Engineer: The target is a bacterial plasmid stabilization protein, or possibly one domain of it: MGLAELELHPEAVAEAKATREWYAERSPRAAARFVIELDGALGRIREFPDLWPSYLHGTRRCLLHHFPYQIVYRQLDDVIQVVAVAHCRRRPGYWRHR

The starting binder is this nanobody: QLQLVESGGGLVQPGGSLRLSCEASGFISSGNLTYWYRQAPGKQRELVAFITSRGLTDYADSVKGRFTISRDNAKNTVYLQMNSLRPEDTAIYYCAKIELRGDDEYEYWGKGTPVTVSS

Where do they meet?

Analyst: On a mostly helical surface. Numbering each chain sequentially, rather than by an antibody scheme, the binder's CDR2 faces target K17, R20, V35 and D39, while CDR1 and CDR3 cover target R29, A32, R33 and I36. Every structure and binding outcome here is predicted, and none is measured.

Engineer: What does L56Y/I98L do, changing the binder's CDR2 and CDR3 together?

Analyst: Computed binding goes down, so the starting sequence remains the working design. L98 adds target A32 to its contact with I36, but Y56 only grazes target D39, where leucine also brushes V35 and L38. Binder R54 loses its salt bridge to D39 too. That may be the cost, though neither mutation can be blamed alone.

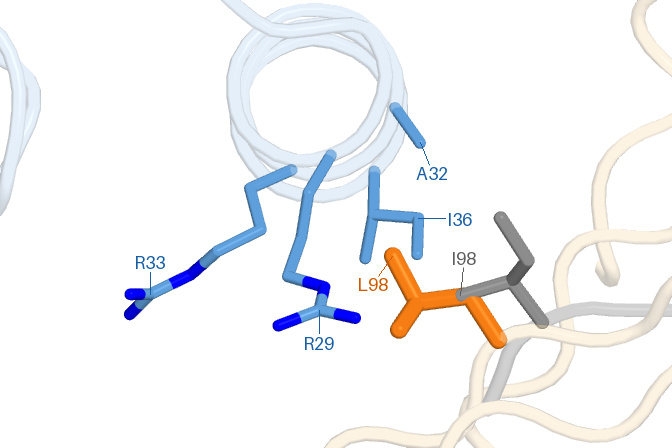
I98L beside target A32 and I36, with the old side chain gray, the new one orange and target residues blue. These views use one predicted model apiece and draw its polar contacts as dashes; the discussion ignores those that don't recur across predictions.

Engineer: How about D58Y in CDR2?

Analyst: It comes out far behind in the prediction. Binder D58 forms a salt bridge with target K17, which a neutral tyrosine cannot replace. The mutant has no reliable modelled position on the target, so its new contacts are unknown.

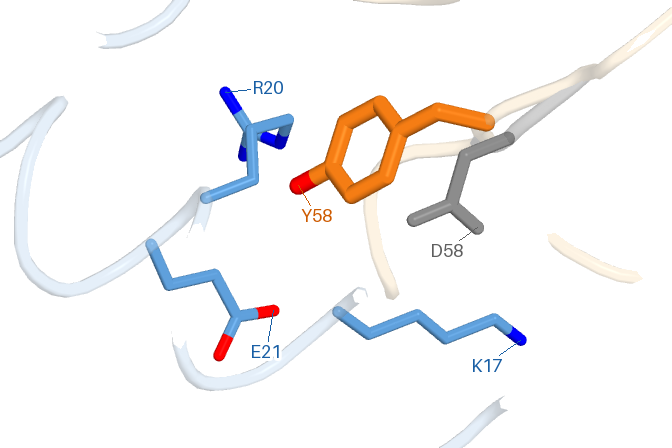
D58Y laid onto the earlier design's pose, near target K17, R20 and E21.

Engineer: And L56F by itself?

Analyst: Computed binding drops. Phenylalanine settles against target V35 but gives up leucine's light contacts with L38 and D39. A flat ring may suit this spot less well than a branched side chain.

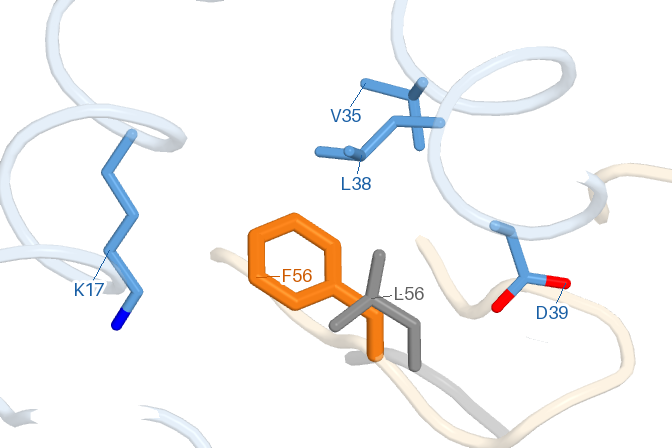
L56F with target K17, V35, L38 and D39.

Engineer: What happens with D58W/L100E, in CDR2 and CDR3?

Analyst: Predicted binding falls sharply, and no dependable pose emerges. Tryptophan removes the charge that pairs with target K17, while glutamate puts a charge where binder L100 rests on target R33 and the hydrophobic I36. Either could hurt.

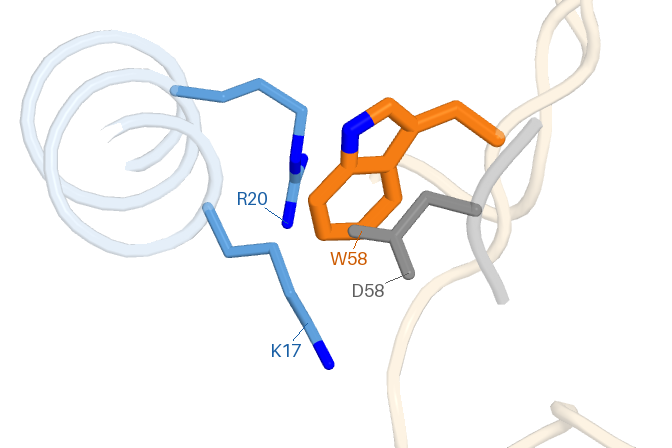
D58W with target K17 and R20.

Engineer: What about N32D/F50L, in CDR1 and CDR2?

Analyst: This mutant comes out ahead in the prediction and becomes the working design. D32 sits against target I36, which asparagine only skims. L50 keeps the contact with target R20 and lets go of V35. Nearby, binder L56 now packs against target L38, and binder Y59 gains a backbone hydrogen bond to target K17. The smaller residue at 50 may let CDR2 settle better, but the two mutations are not separated here.

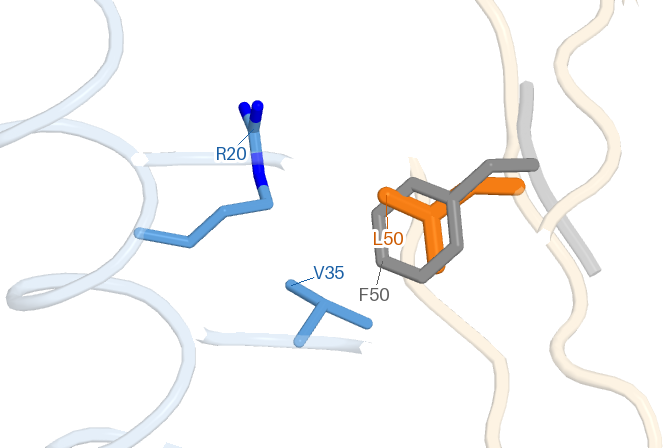
F50L with target R20 and V35.

Engineer: How does S53Y in CDR2 fare?

Analyst: Computed binding goes up, and the mutation is kept. Serine's hydrogen bond to target D39 gives way to a glancing contact, so the local change does not explain the gain. Binder L33 and T52 both pick up target V35, however. That packing may outweigh binder D32 easing off target I36 and the framework's K64 approaching the similarly charged target K17.

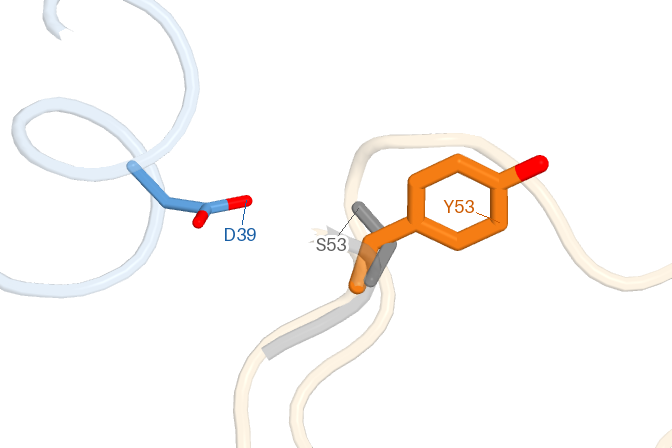
S53Y beside target D39.

Engineer: What does D58G do on that background?

Analyst: It sends computed binding far down. In the working design, D58 forms salt bridges with target K17 and R20, despite lying near the acidic E21. Glycine offers neither charge nor side-chain packing, and the mutant cannot be placed with confidence. Excess bulk alone therefore seems unlikely to explain the losses at 58.

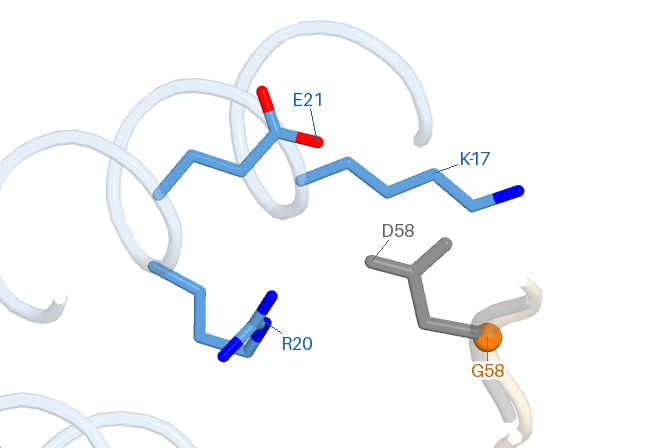
D58G laid onto the earlier design's pose, with target K17, R20 and E21.

Engineer: And L50F/L56F, both in CDR2?

Analyst: The pair falls behind in the prediction. F50 regains target V35, but F56 leaves leucine's seat on target L38, D39 and L42 for A16 and K17. Binder D58 also loses its salt bridge to target R20. The rings seem to displace more useful contacts than they add.

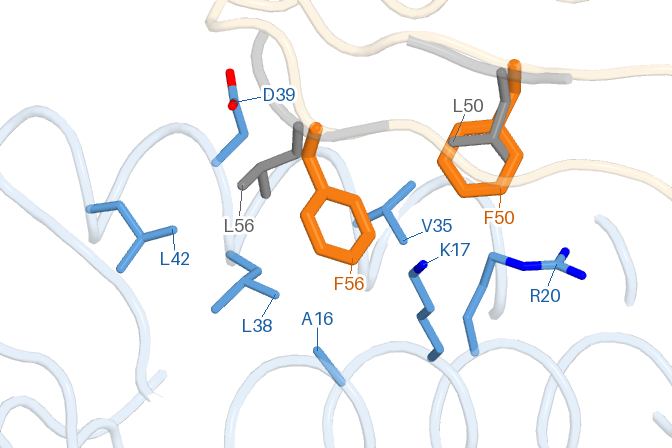
L50F/L56F among target A16, K17, R20, V35, L38, D39 and L42.

Engineer: What about T57E/E105W, in CDR2 and CDR3?

Analyst: Computed binding is about level, and the working design stays as it is. E57 just reaches target K17, where threonine has no steady contact. W105 gives up glutamate's salt bridges to target R29 and R33, but still lies against R29 and adds A32. New packing may offset the lost charge pairing, though E57 could contribute.

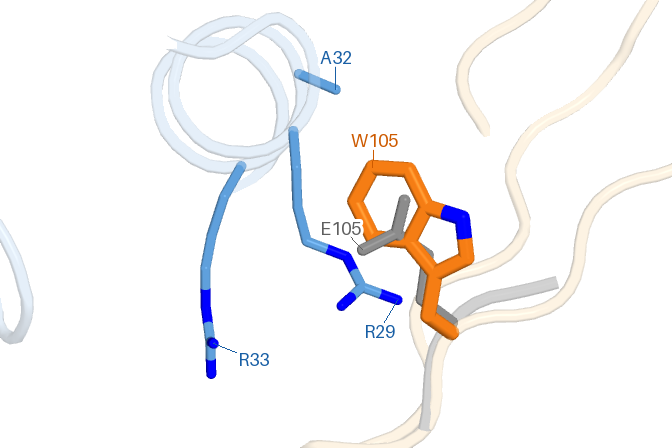
E105W with target R29, A32 and R33.

Engineer: How does D58R come out?

Analyst: Far behind in the prediction, with no trustworthy pose. Arginine would bring a positive charge to where aspartate pairs with target K17 and R20, plausibly turning attraction into repulsion. The nearby target E21 apparently offers no adequate alternative.

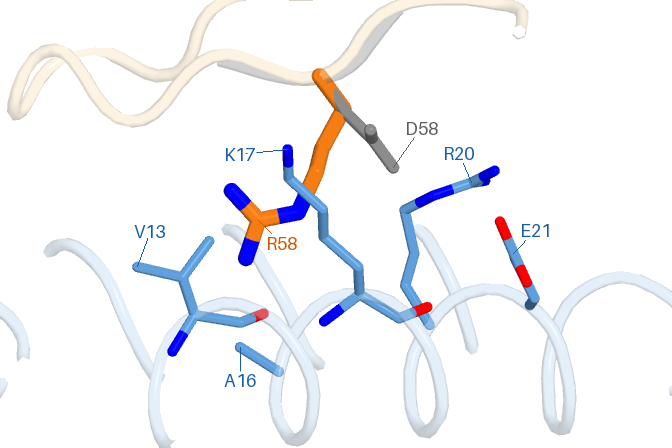
D58R laid onto the earlier design's pose, near target K17, R20 and E21.

Engineer: And D58N?

Analyst: Computed binding goes down steeply. Asparagine is close to aspartate in size and still rests on target K17, but the salt bridges to K17 and R20 are gone. With shape nearly preserved, this is the clearest sign that the position needs its negative charge.

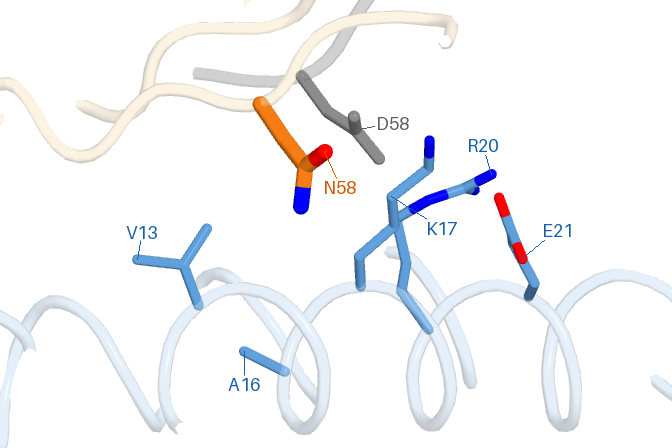
D58N with target K17, R20 and E21.

Engineer: What does T52N do in CDR2?

Analyst: It causes a large drop in computed binding. Binder T52 packs against target V35 and D39 and hydrogen bonds to D39, a mixed setting that suits threonine's methyl and hydroxyl groups. Asparagine is longer and lacks the methyl, so it probably cannot do both jobs, though its pose is too uncertain to tell.

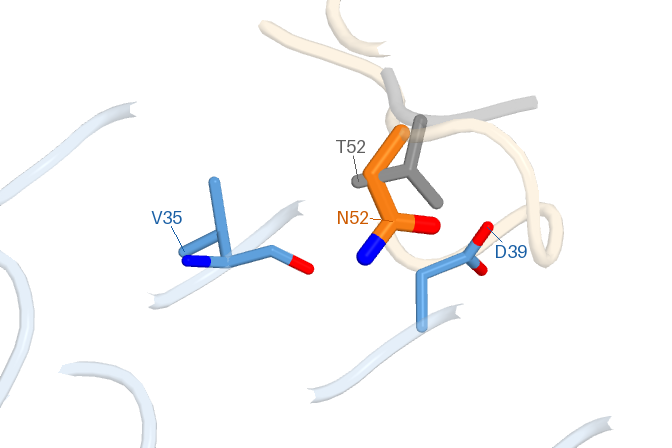
T52N laid onto the earlier design's pose, with target V35 and D39.

Engineer: What about L50Y?

Analyst: The mutant comes out behind in the prediction. Tyrosine keeps target R20 and adds V35, yet binder D58 loses its salt bridge to R20. The same loss accompanies L50F/L56F, suggesting that a ring at 50 interferes with that pairing.

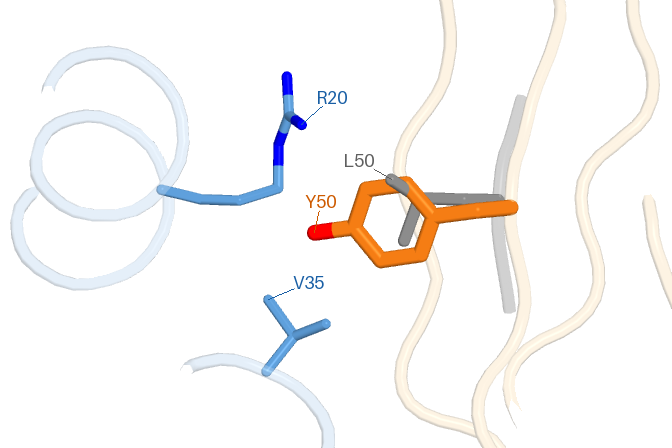
L50Y beside target R20 and V35.

Engineer: And L33G/L100I, in CDR1 and CDR3?

Analyst: Computed binding is far lower, and the complex has no well-supported arrangement. Binder L33 covers target A32, V35 and I36, while L100 lies on target R33 and I36. Glycine removes a hydrophobic side chain and isoleucine reshapes one. The removal looks more disruptive, but neither is tested alone.

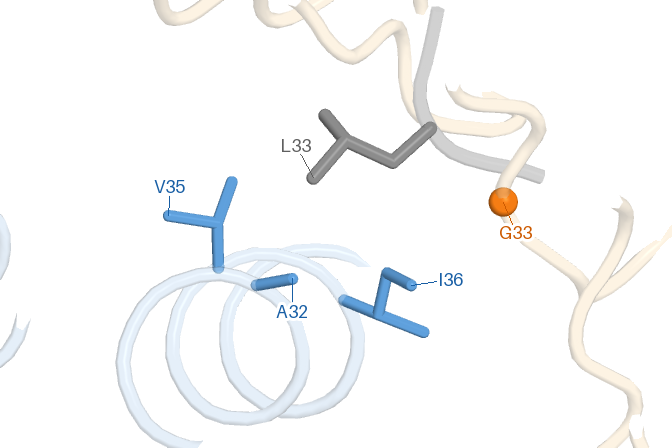
L33G with target A32, V35 and I36.

Engineer: How does T52F fare?

Analyst: The prediction puts it far behind, without a convincing pose. Phenylalanine is hydrophobic, like target V35, but it lacks the hydroxyl for target D39 and may be too large for threonine's space.

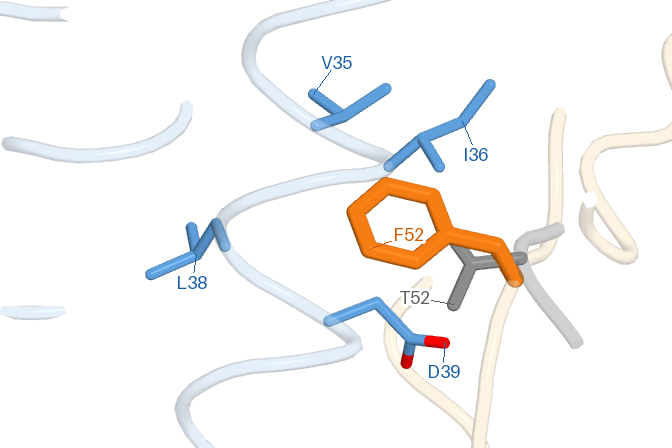
T52F laid onto the earlier design's pose, near target V35, I36, L38 and D39.

Engineer: What happens with G31R/E99Q, in CDR1 and CDR3?

Analyst: Computed binding rises, and both mutations join the working design. Position 31 only brushes target I36 before and after, and position 99 has no steady target contact in either form. Binder K64 is no longer close to target K17, which may ease repulsion, but the direct contacts do not explain the gain or show which mutation matters.

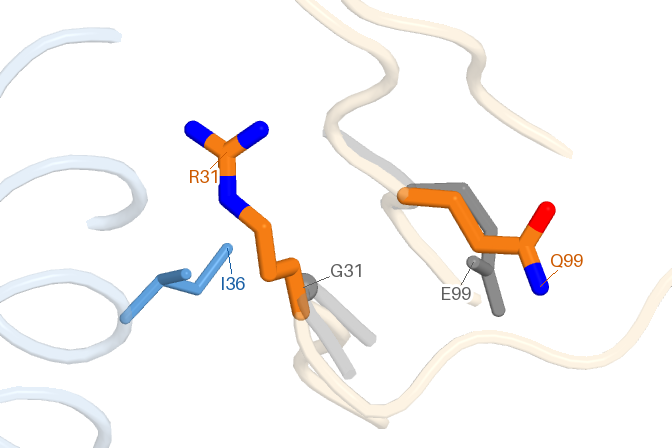
G31R/E99Q with target I36.

Engineer: What does T52N do in this new working design?

Analyst: Computed binding again goes far down, with no reliable placement. Threonine still provides the packing on target V35 and the hydrogen bond to D39, and the changes in the other loops apparently do not make those dispensable.

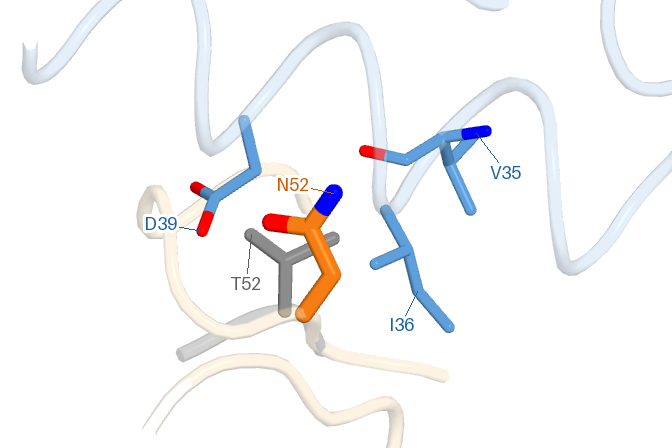
T52N laid onto the earlier design's pose, beside target V35, I36 and D39.

Engineer: And D32L/R54L, in CDR1 and CDR2?

Analyst: This mutant lands far behind in the prediction, and its pose is unresolved. Binder D32 only skims target I36, whereas R54 lies on target D39 and G43, with a salt bridge and a backbone hydrogen bond to D39. Leucine cannot form that salt bridge, a plausible cause, although D32L may share the blame.

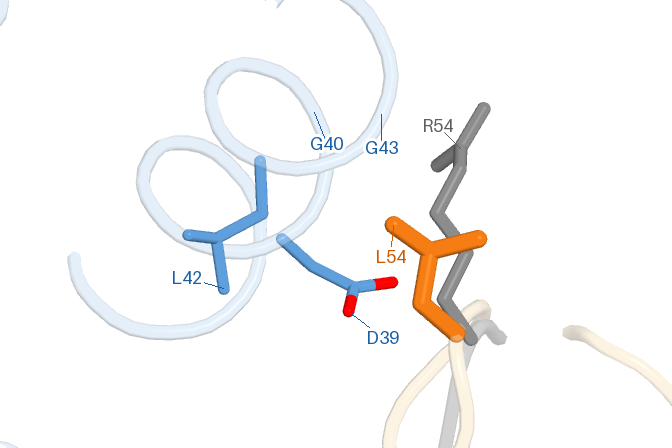
R54L with target D39, G40, L42 and G43.

Engineer: What about L56D?

Analyst: Computed binding falls a long way. Leucine packs against target L38, D39 and L42, whereas aspartate sets a negative charge beside D39, and the binder shifts. Binder L50 leaves target R20, and T52 loses its V35 packing and D39 hydrogen bond. Binder Y35 and Y37 now meet target P28, with Y35 also on A32, but that does not compensate. Repulsion and lost hydrophobic contact probably act together.

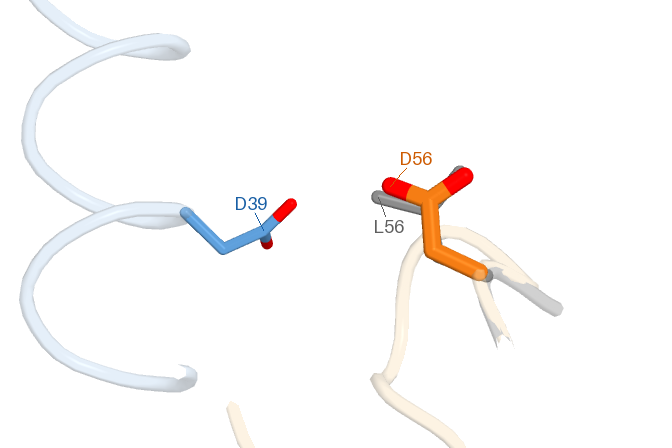
L56D near target D39, with the old binder laid onto the new pose.

Engineer: Which design is best overall?

Analyst: The one carrying G31R/N32D/F50L/S53Y/E99Q. It comes out far ahead of the start in the prediction, and its interface is modelled with confidence: QLQLVESGGGLVQPGGSLRLSCEASGFISSRDLTYWYRQAPGKQRELVALITYRGLTDYADSVKGRFTISRDNAKNTVYLQMNSLRPEDTAIYYCAKIQLRGDDEYEYWGKGTPVTVSS

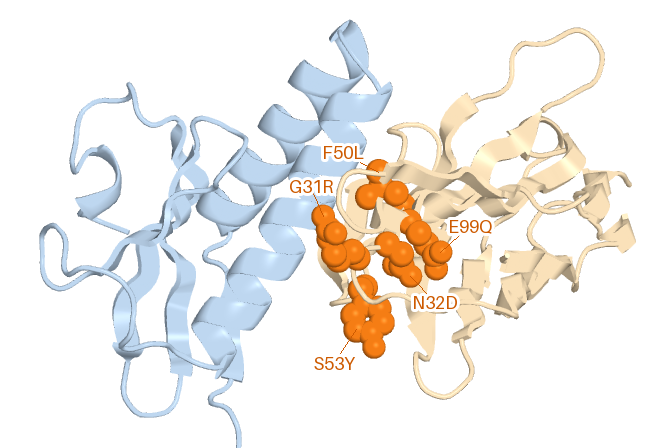
The final complex, with the target pale blue, the binder pale orange and side chains that differ from the start as orange spheres.

Engineer: So what does this target want from a binder?

Analyst: The predictions favor a closely fitted CDR2. They prefer aspartate at binder 58, facing target K17 and R20, and threonine at 52, packing on target V35 while hydrogen bonding to D39. Leucine suits 50, against target R20, and 56, against target L38, D39 and L42.

They also favor keeping binder R54 paired with target D39, and binder L33 and L100 over the hydrophobic patch around target I36, though that evidence comes from paired mutations. Binder D103 and E105 engage target R33, with E105 also reaching R29, but T57E/E105W suggests some freedom there. Y53 and the R31/Q99 pair improve computed binding with little direct contact, and D32 is supported only in combination.

What the predictions argue against is removing the negative charge at 58, putting a larger side chain at 52, placing aromatic rings at 50 or 56, or setting an acid at 56 beside target D39.